# Minibinder interface with a Sordariomycetes ACB domain

A phenylalanine on a loop of the target is the most distinctive residue of this site, which also takes in a helical face of leucines and tyrosines bordered by lysines. The target is an ACB domain-containing protein from Sordariomycetes, and the binder is a 90-residue minibinder. All structures and binding effects here come from computation, not experiment.

Target sequence: MATSEAFQKAAEDSKKLTSKPDNDDLLDLYALYKVANGEDFSKAPAPGMFDLKGKAKYNAWRKVVDEGVKPEQAQEKYIAKVEEMKTKYGYDENKEPEAVGAS

Starting binder: SPLAWIDKYLDLEVMKAAPALVRLAAELIEIYKKYATEREARRMFRDIRDALETIIYNMEKYAPGGRIENPELYRKAKELLKIVKEYLGE

At the start, binder helix 1 lays L3, W5, I6, Y9 and L10 along the target's helical face, while D7 and D11 pair with target lysines. Binder L24 and L28, with M44, D47 and I48 from helix 2, gather around target F50.

Round 1. With L10W, predicted binding suffers badly. In helix 1, L10 rests against target L27, K53 and K57, whereas the tryptophan variant cannot be placed reliably on the target. The indole is probably too large for that space.

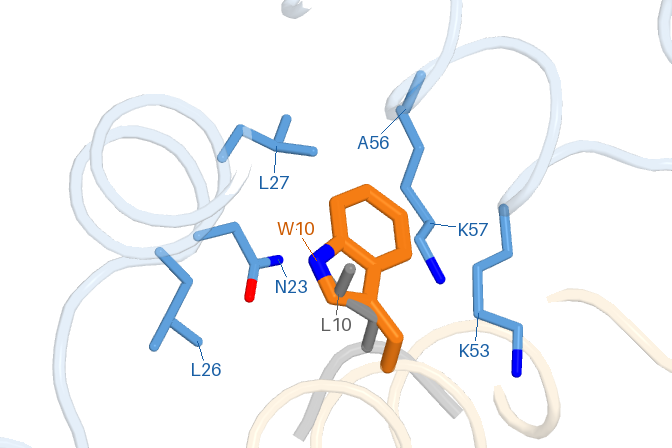
L10W beside target L27, K53 and K57, with the old side chain gray, the new one orange and target residues blue. Here and below, any dashes link polar atoms that lie close in one sampled model; only those that persist from model to model count as bonds in the text.

Round 2. Carrying Y9E, the binder is predicted to perform like the working design. The helix 1 tyrosine touches target K20, P21 and L26 and hydrogen-bonds to E98. Glutamate keeps L26 and, along with binder E13, forms a salt bridge to K20. These pairings may offset the lost ring contacts and a lost hydrogen bond from binder D47 to target M49. Y9 stays.

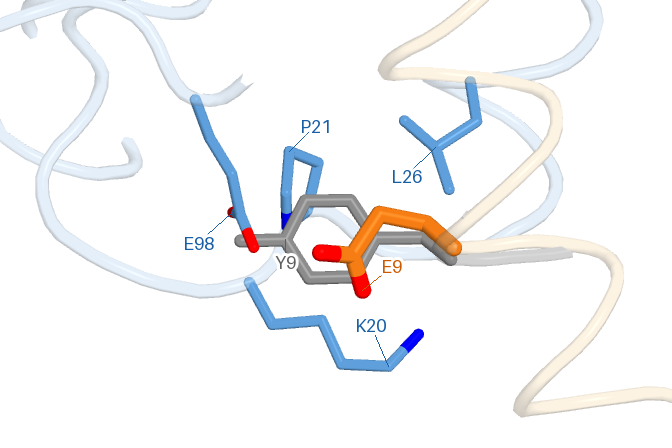
Y9E with target K20, P21, L26 and E98.

Round 3. As far as modelled binding goes, E13N is strongly detrimental. E13 in helix 1 lies against target N23, and the shorter, neutral asparagine leaves the complex without a dependable arrangement. Losing a negative charge near target K20 may matter, but the modest original contact does not explain so large an effect.

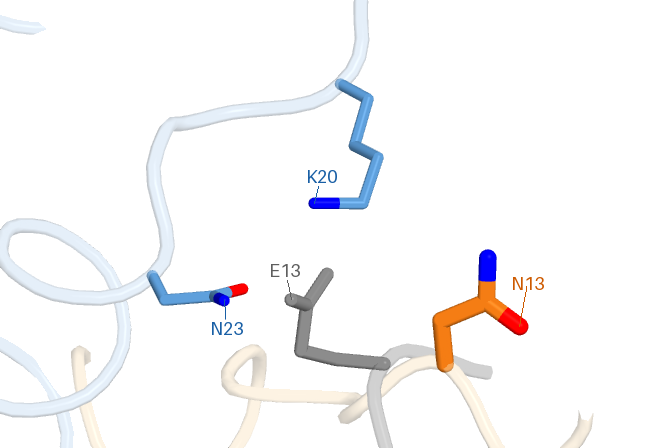
E13N overlaid on the earlier pose, with target K20 and N23.

Round 4. K8H with V14D seems to hurt predicted binding severely. Both lie in helix 1, where position 8 only grazes the target, at E98 before and V100 after. V14 sits against target L52 and K53, but aspartate holds no lasting contact, and the bond from binder D47 to target M49 disappears. A charge beside L52 is the likelier cause, although neither mutation is tested alone.

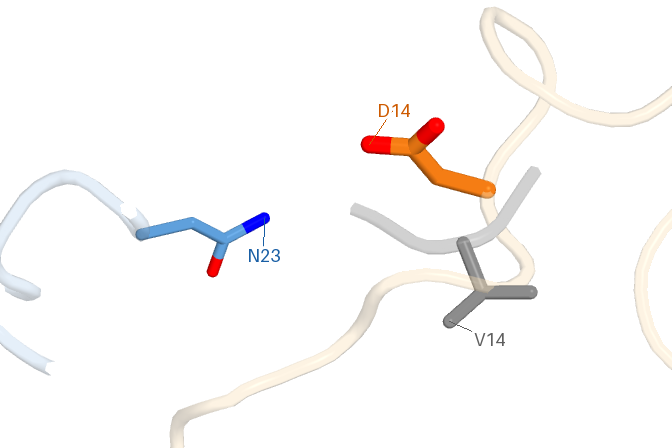
V14D near target N23, with the old binder overlaid on the new pose.

Round 5. In silico, W5L with I48F should leave affinity about where it is. W5 in helix 1 spans target S14, K15, P21, L26 and L29, while leucine reaches only K15. In helix 2, either residue at position 48 meets target F50. The tryptophan's reach may be dispensable, or the new phenylalanine may compensate for it. Neither mutation is kept.

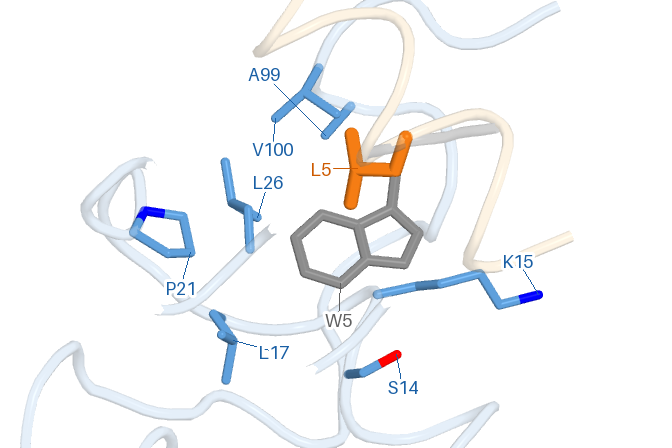
W5L with target S14, K15, P21 and L26.

Round 6. With I48R, computed binding suffers heavily. I48 offers target F50 a hydrocarbon surface, and the arginine variant yields no trustworthy complex. Since phenylalanine is tolerated here alongside W5L, charge is a more plausible problem than size.

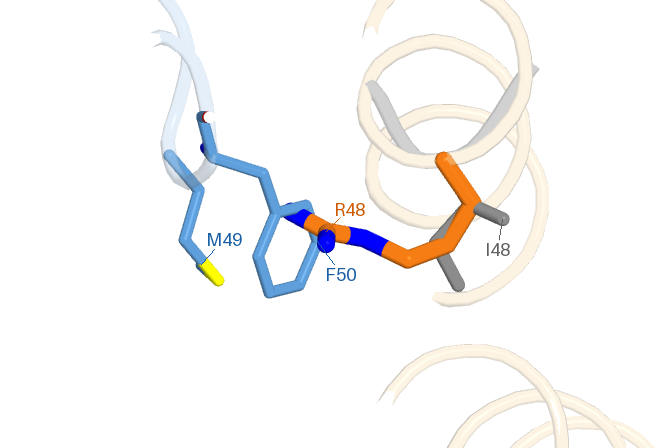
I48R overlaid on the earlier pose, with target M49 and F50.

Round 7. Assessed with Y9M, the binder is expected to match the working design. Methionine retains target K20 and L26 but gives up P21 and the E98 hydrogen bond. Binder E13 gains a salt bridge to K20, and binder W5 slips off target L29. As in round 2, a long side chain reaching L26 appears sufficient. Y9 is retained.

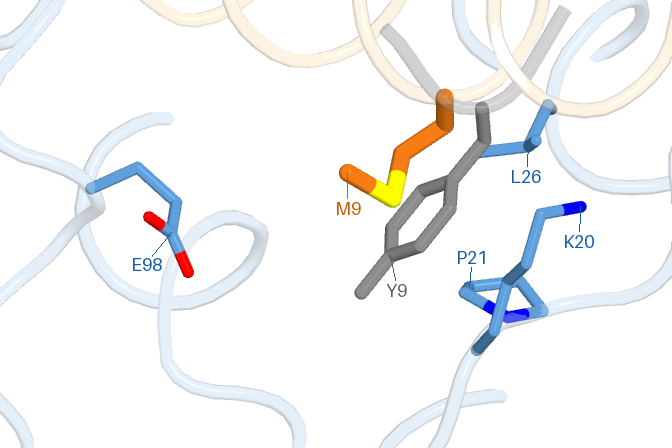
Y9M with target K20, P21, L26 and E98.

Round 8. For predicted binding, D47N is detrimental. D47 in helix 2 hydrogen-bonds to the backbone of target M49 and touches M49 and F50; asparagine keeps only F50. A carboxylate generally accepts a backbone NH more strongly than a neutral amide does, which could explain the drop.

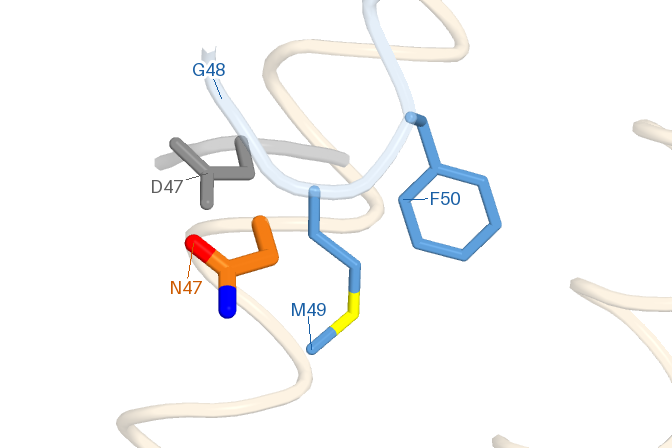
D47N with target G48, M49 and F50.

Round 9. I6W appears to do great harm to modelled binding. I6 in helix 1 nestles among target L26, L29 and Y30. Tryptophan keeps L26 but turns toward S14, L17 and P21, and binder Y9 loses its own contact with P21. The ring apparently cannot fit the isoleucine's niche and crowds its neighbours.

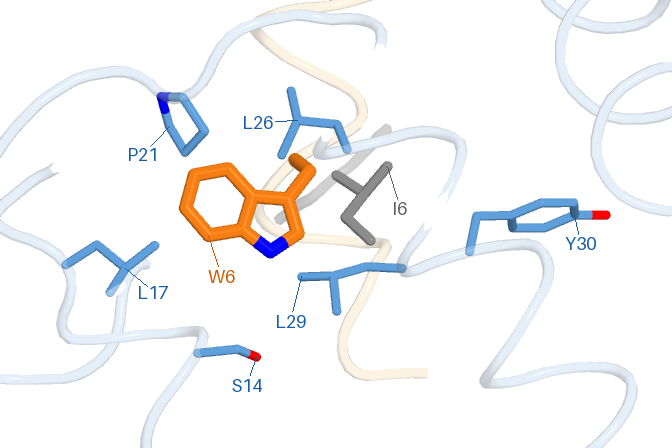
I6W with target S14, L17, P21, L26, L29 and Y30.

Round 10. In silico, L10D should lower affinity sharply. The leucine's contacts with target L27, K53 and K57 give way to an uncertain placement of the whole binder. An acid might look suited to those lysines, but this position probably meets their hydrocarbon stems, where burying a charge is costly.

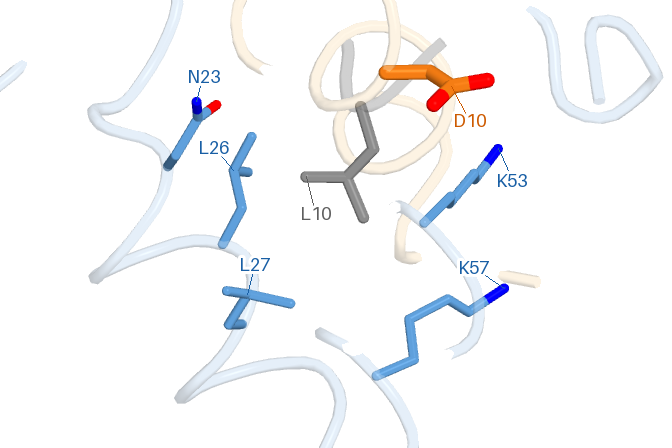
L10D with target L26, L27, K53 and K57.

Round 11. In the case of D7F, predicted binding suffers greatly. D7 in helix 1 forms salt bridges with target K53 and K57. Phenylalanine cannot make them, and no convincing bound structure emerges, suggesting that this charge pairing helps position the helix.

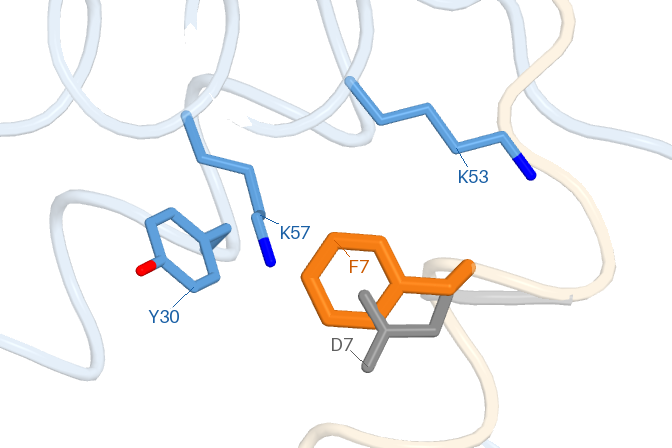
D7F with target Y30, K53 and K57.

Round 12. With D47E, the binder is predicted to outperform the working design. Glutamate preserves the backbone hydrogen bond to target M49 and the contacts with M49 and F50, and adds G48, although binder I48 leaves F50. Taken with round 8, this suggests that the loop prefers a carboxylate and that extra reach helps. D47E enters the working design.

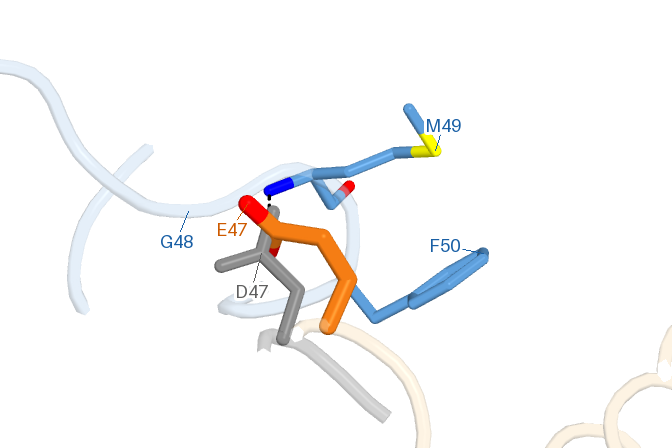
D47E with target G48, M49 and F50.

Round 13. As far as computed binding goes, L10F is highly detrimental. Phenylalanine keeps the leucine's partners and adds target L26, but target K53 loses its salt bridge with binder D7 and its packing against binder D11. As with tryptophan, excess bulk is the likely trouble: an added contact can cost more valuable ones nearby.

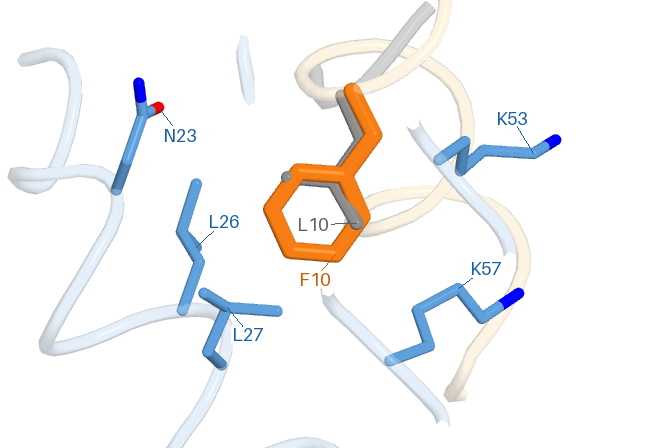
L10F with target L26, L27, K53 and K57.

Round 14. M44V seems to weaken predicted binding drastically. From helix 2, M44 reaches target M49 and F50, while valine has no consistent target partner. Binder V14 also loses target L52, though binder E13 and I48 gain K20 and F50 respectively. The branched valine is probably too short to reach the loop, and it suits a helix less well.

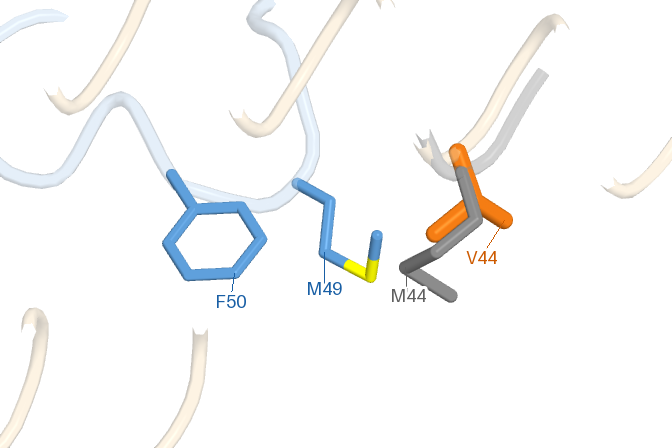
M44V with target M49 and F50.

Round 15. In silico, Y9D with P64K should reduce affinity greatly. Y9 covers target K20, P21 and L26, whereas P64, in a binder loop, has no stable contact. The variant has no reliable binding mode. Glutamate was tolerated at position 9, so charge alone is an unlikely cause. Aspartate's shortness and poor helix propensity, or the lost proline, could be responsible.

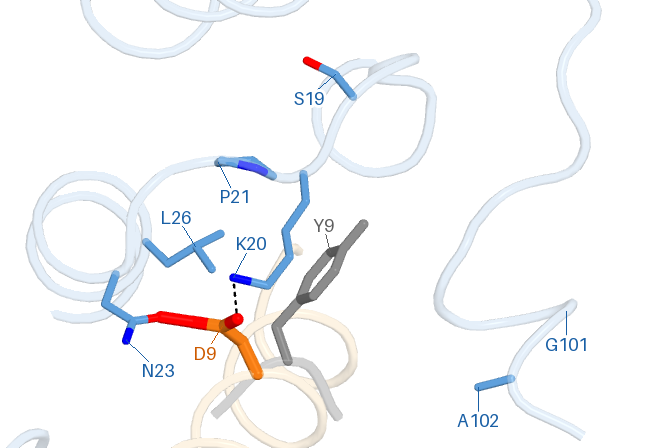
Y9D with target K20, P21, N23 and L26.

Round 16. With L3E, modelled binding suffers severely. Near the start of helix 1, L3 lies against target Y30 and Y33. Glutamate keeps Y30 and forms a salt bridge to target K34, but loses Y33 and approaches the like-charged E39. Elsewhere, binder W5 loses target L29 and binder I48 regains F50. Lost nonpolar packing and repulsion plausibly outweigh the new charge pair.

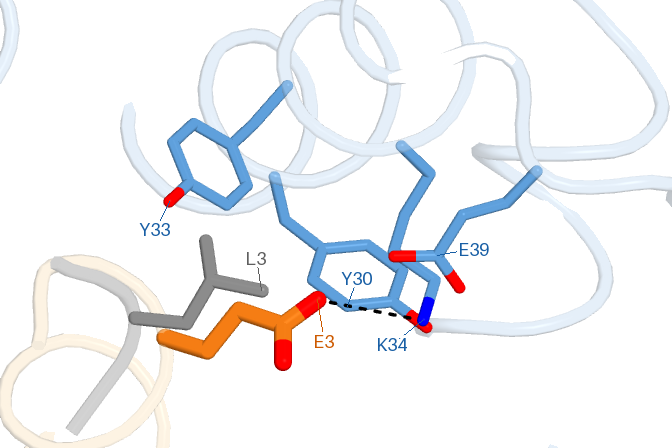
L3E with target Y30, Y33, K34 and E39.

Round 17. Assessed with E13I, the binder is expected to underperform the working design. E13 now hydrogen-bonds to target N23 as well as touching it; isoleucine touches N23 and K20 but cannot form that bond. Both replacements tried here point to a preference for glutamate, and the added packing may explain why isoleucine costs less than asparagine.

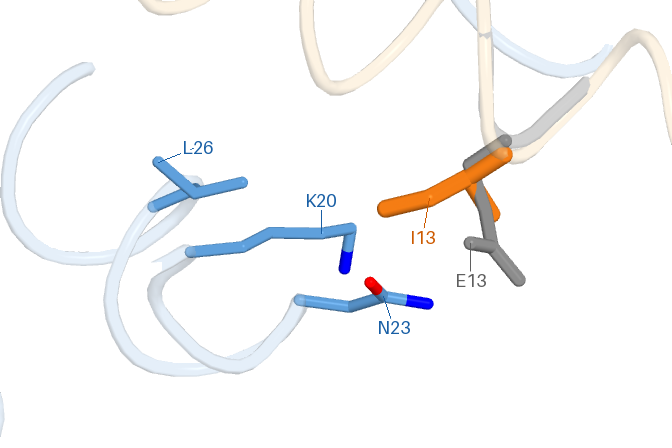
E13I with target K20, N23 and L26.

Round 18. For predicted binding, D7M with A51K is very detrimental. Methionine cannot reproduce the salt bridges from D7 to target K53 and K57, and lysine replaces a small helix 2 residue lying against target F50. The binder finds no well-defined position. The result echoes both D7F and I48R, so either mutation could be to blame.

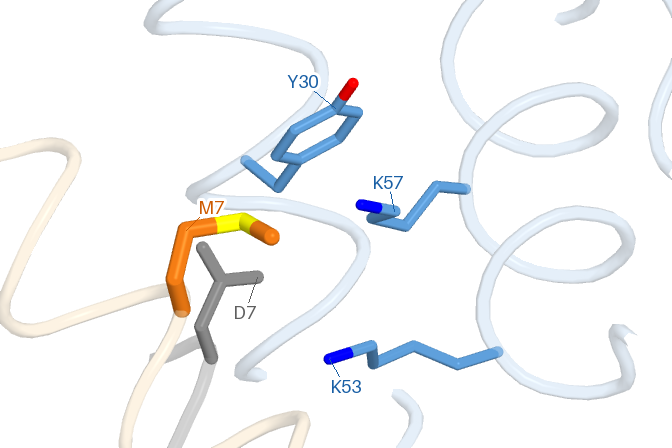
D7M with target Y30, K53 and K57.

Round 19. A18Y with T37S seems to help computed binding. Neither position 18 in helix 1 nor position 37 in a loop keeps a contact with the target, before or after. Elsewhere, binder L10 gains target L26 and binder I48 regains F50, while binder L24 loses F50 and binder E47 loses G48. The benefit may be indirect, but the contacts neither explain it nor single out one mutation. Both are kept.

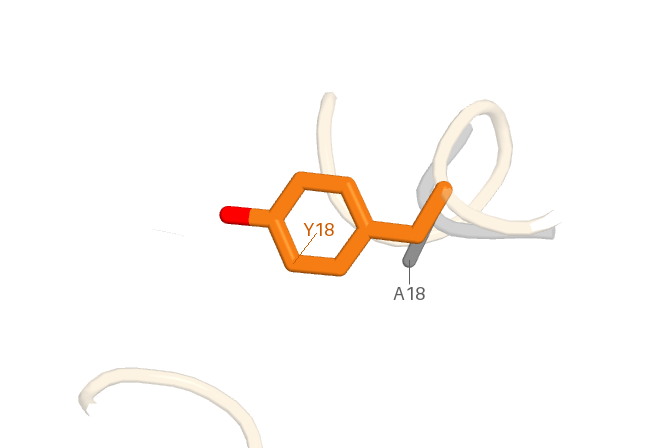
A18Y, with no target residue near enough to be drawn.

The best design combines A18Y, T37S and D47E. It is predicted to bind far better than the starting binder, and its interface is modelled with confidence.

Final binder: SPLAWIDKYLDLEVMKAYPALVRLAAELIEIYKKYASEREARRMFREIRDALETIIYNMEKYAPGGRIENPELYRKAKELLKIVKEYLGE

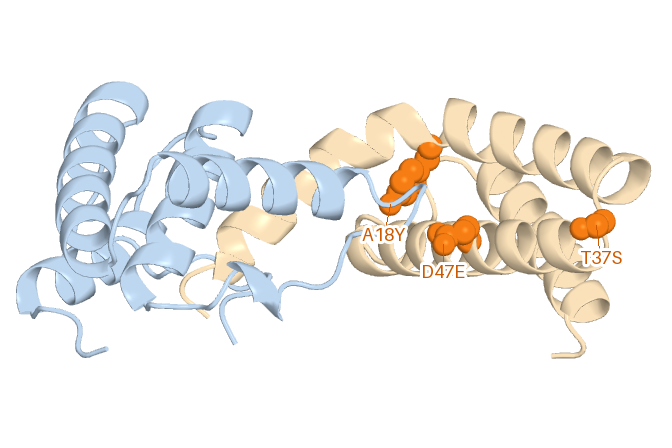
The final complex, with the target pale blue, the binder pale orange and the side chains changed by A18Y, T37S and D47E as orange spheres.

Against the target's helical face, the predictions favor medium-sized aliphatic residues on the binder: L3 on target Y30 and Y33, I6 among L26, L29 and Y30, and L10 between L27 and the lysines. They also favor an acid at binder position 7 for target K53 and K57, and glutamate at 13 beside target N23. Binder position 14 is probably best left nonpolar, while position 9 accepts tyrosine, methionine or glutamate.

Around target F50, the predictions favor a long nonpolar side chain at binder position 44, a hydrophobic one at 48, and glutamate at 47 to meet the backbone of target M49. They argue against bulky aromatics at 6 or 10, acids at 3 or 10, arginine at 48, a shortened side chain at 44, and removal of the carboxylates at 7, 13 or 47.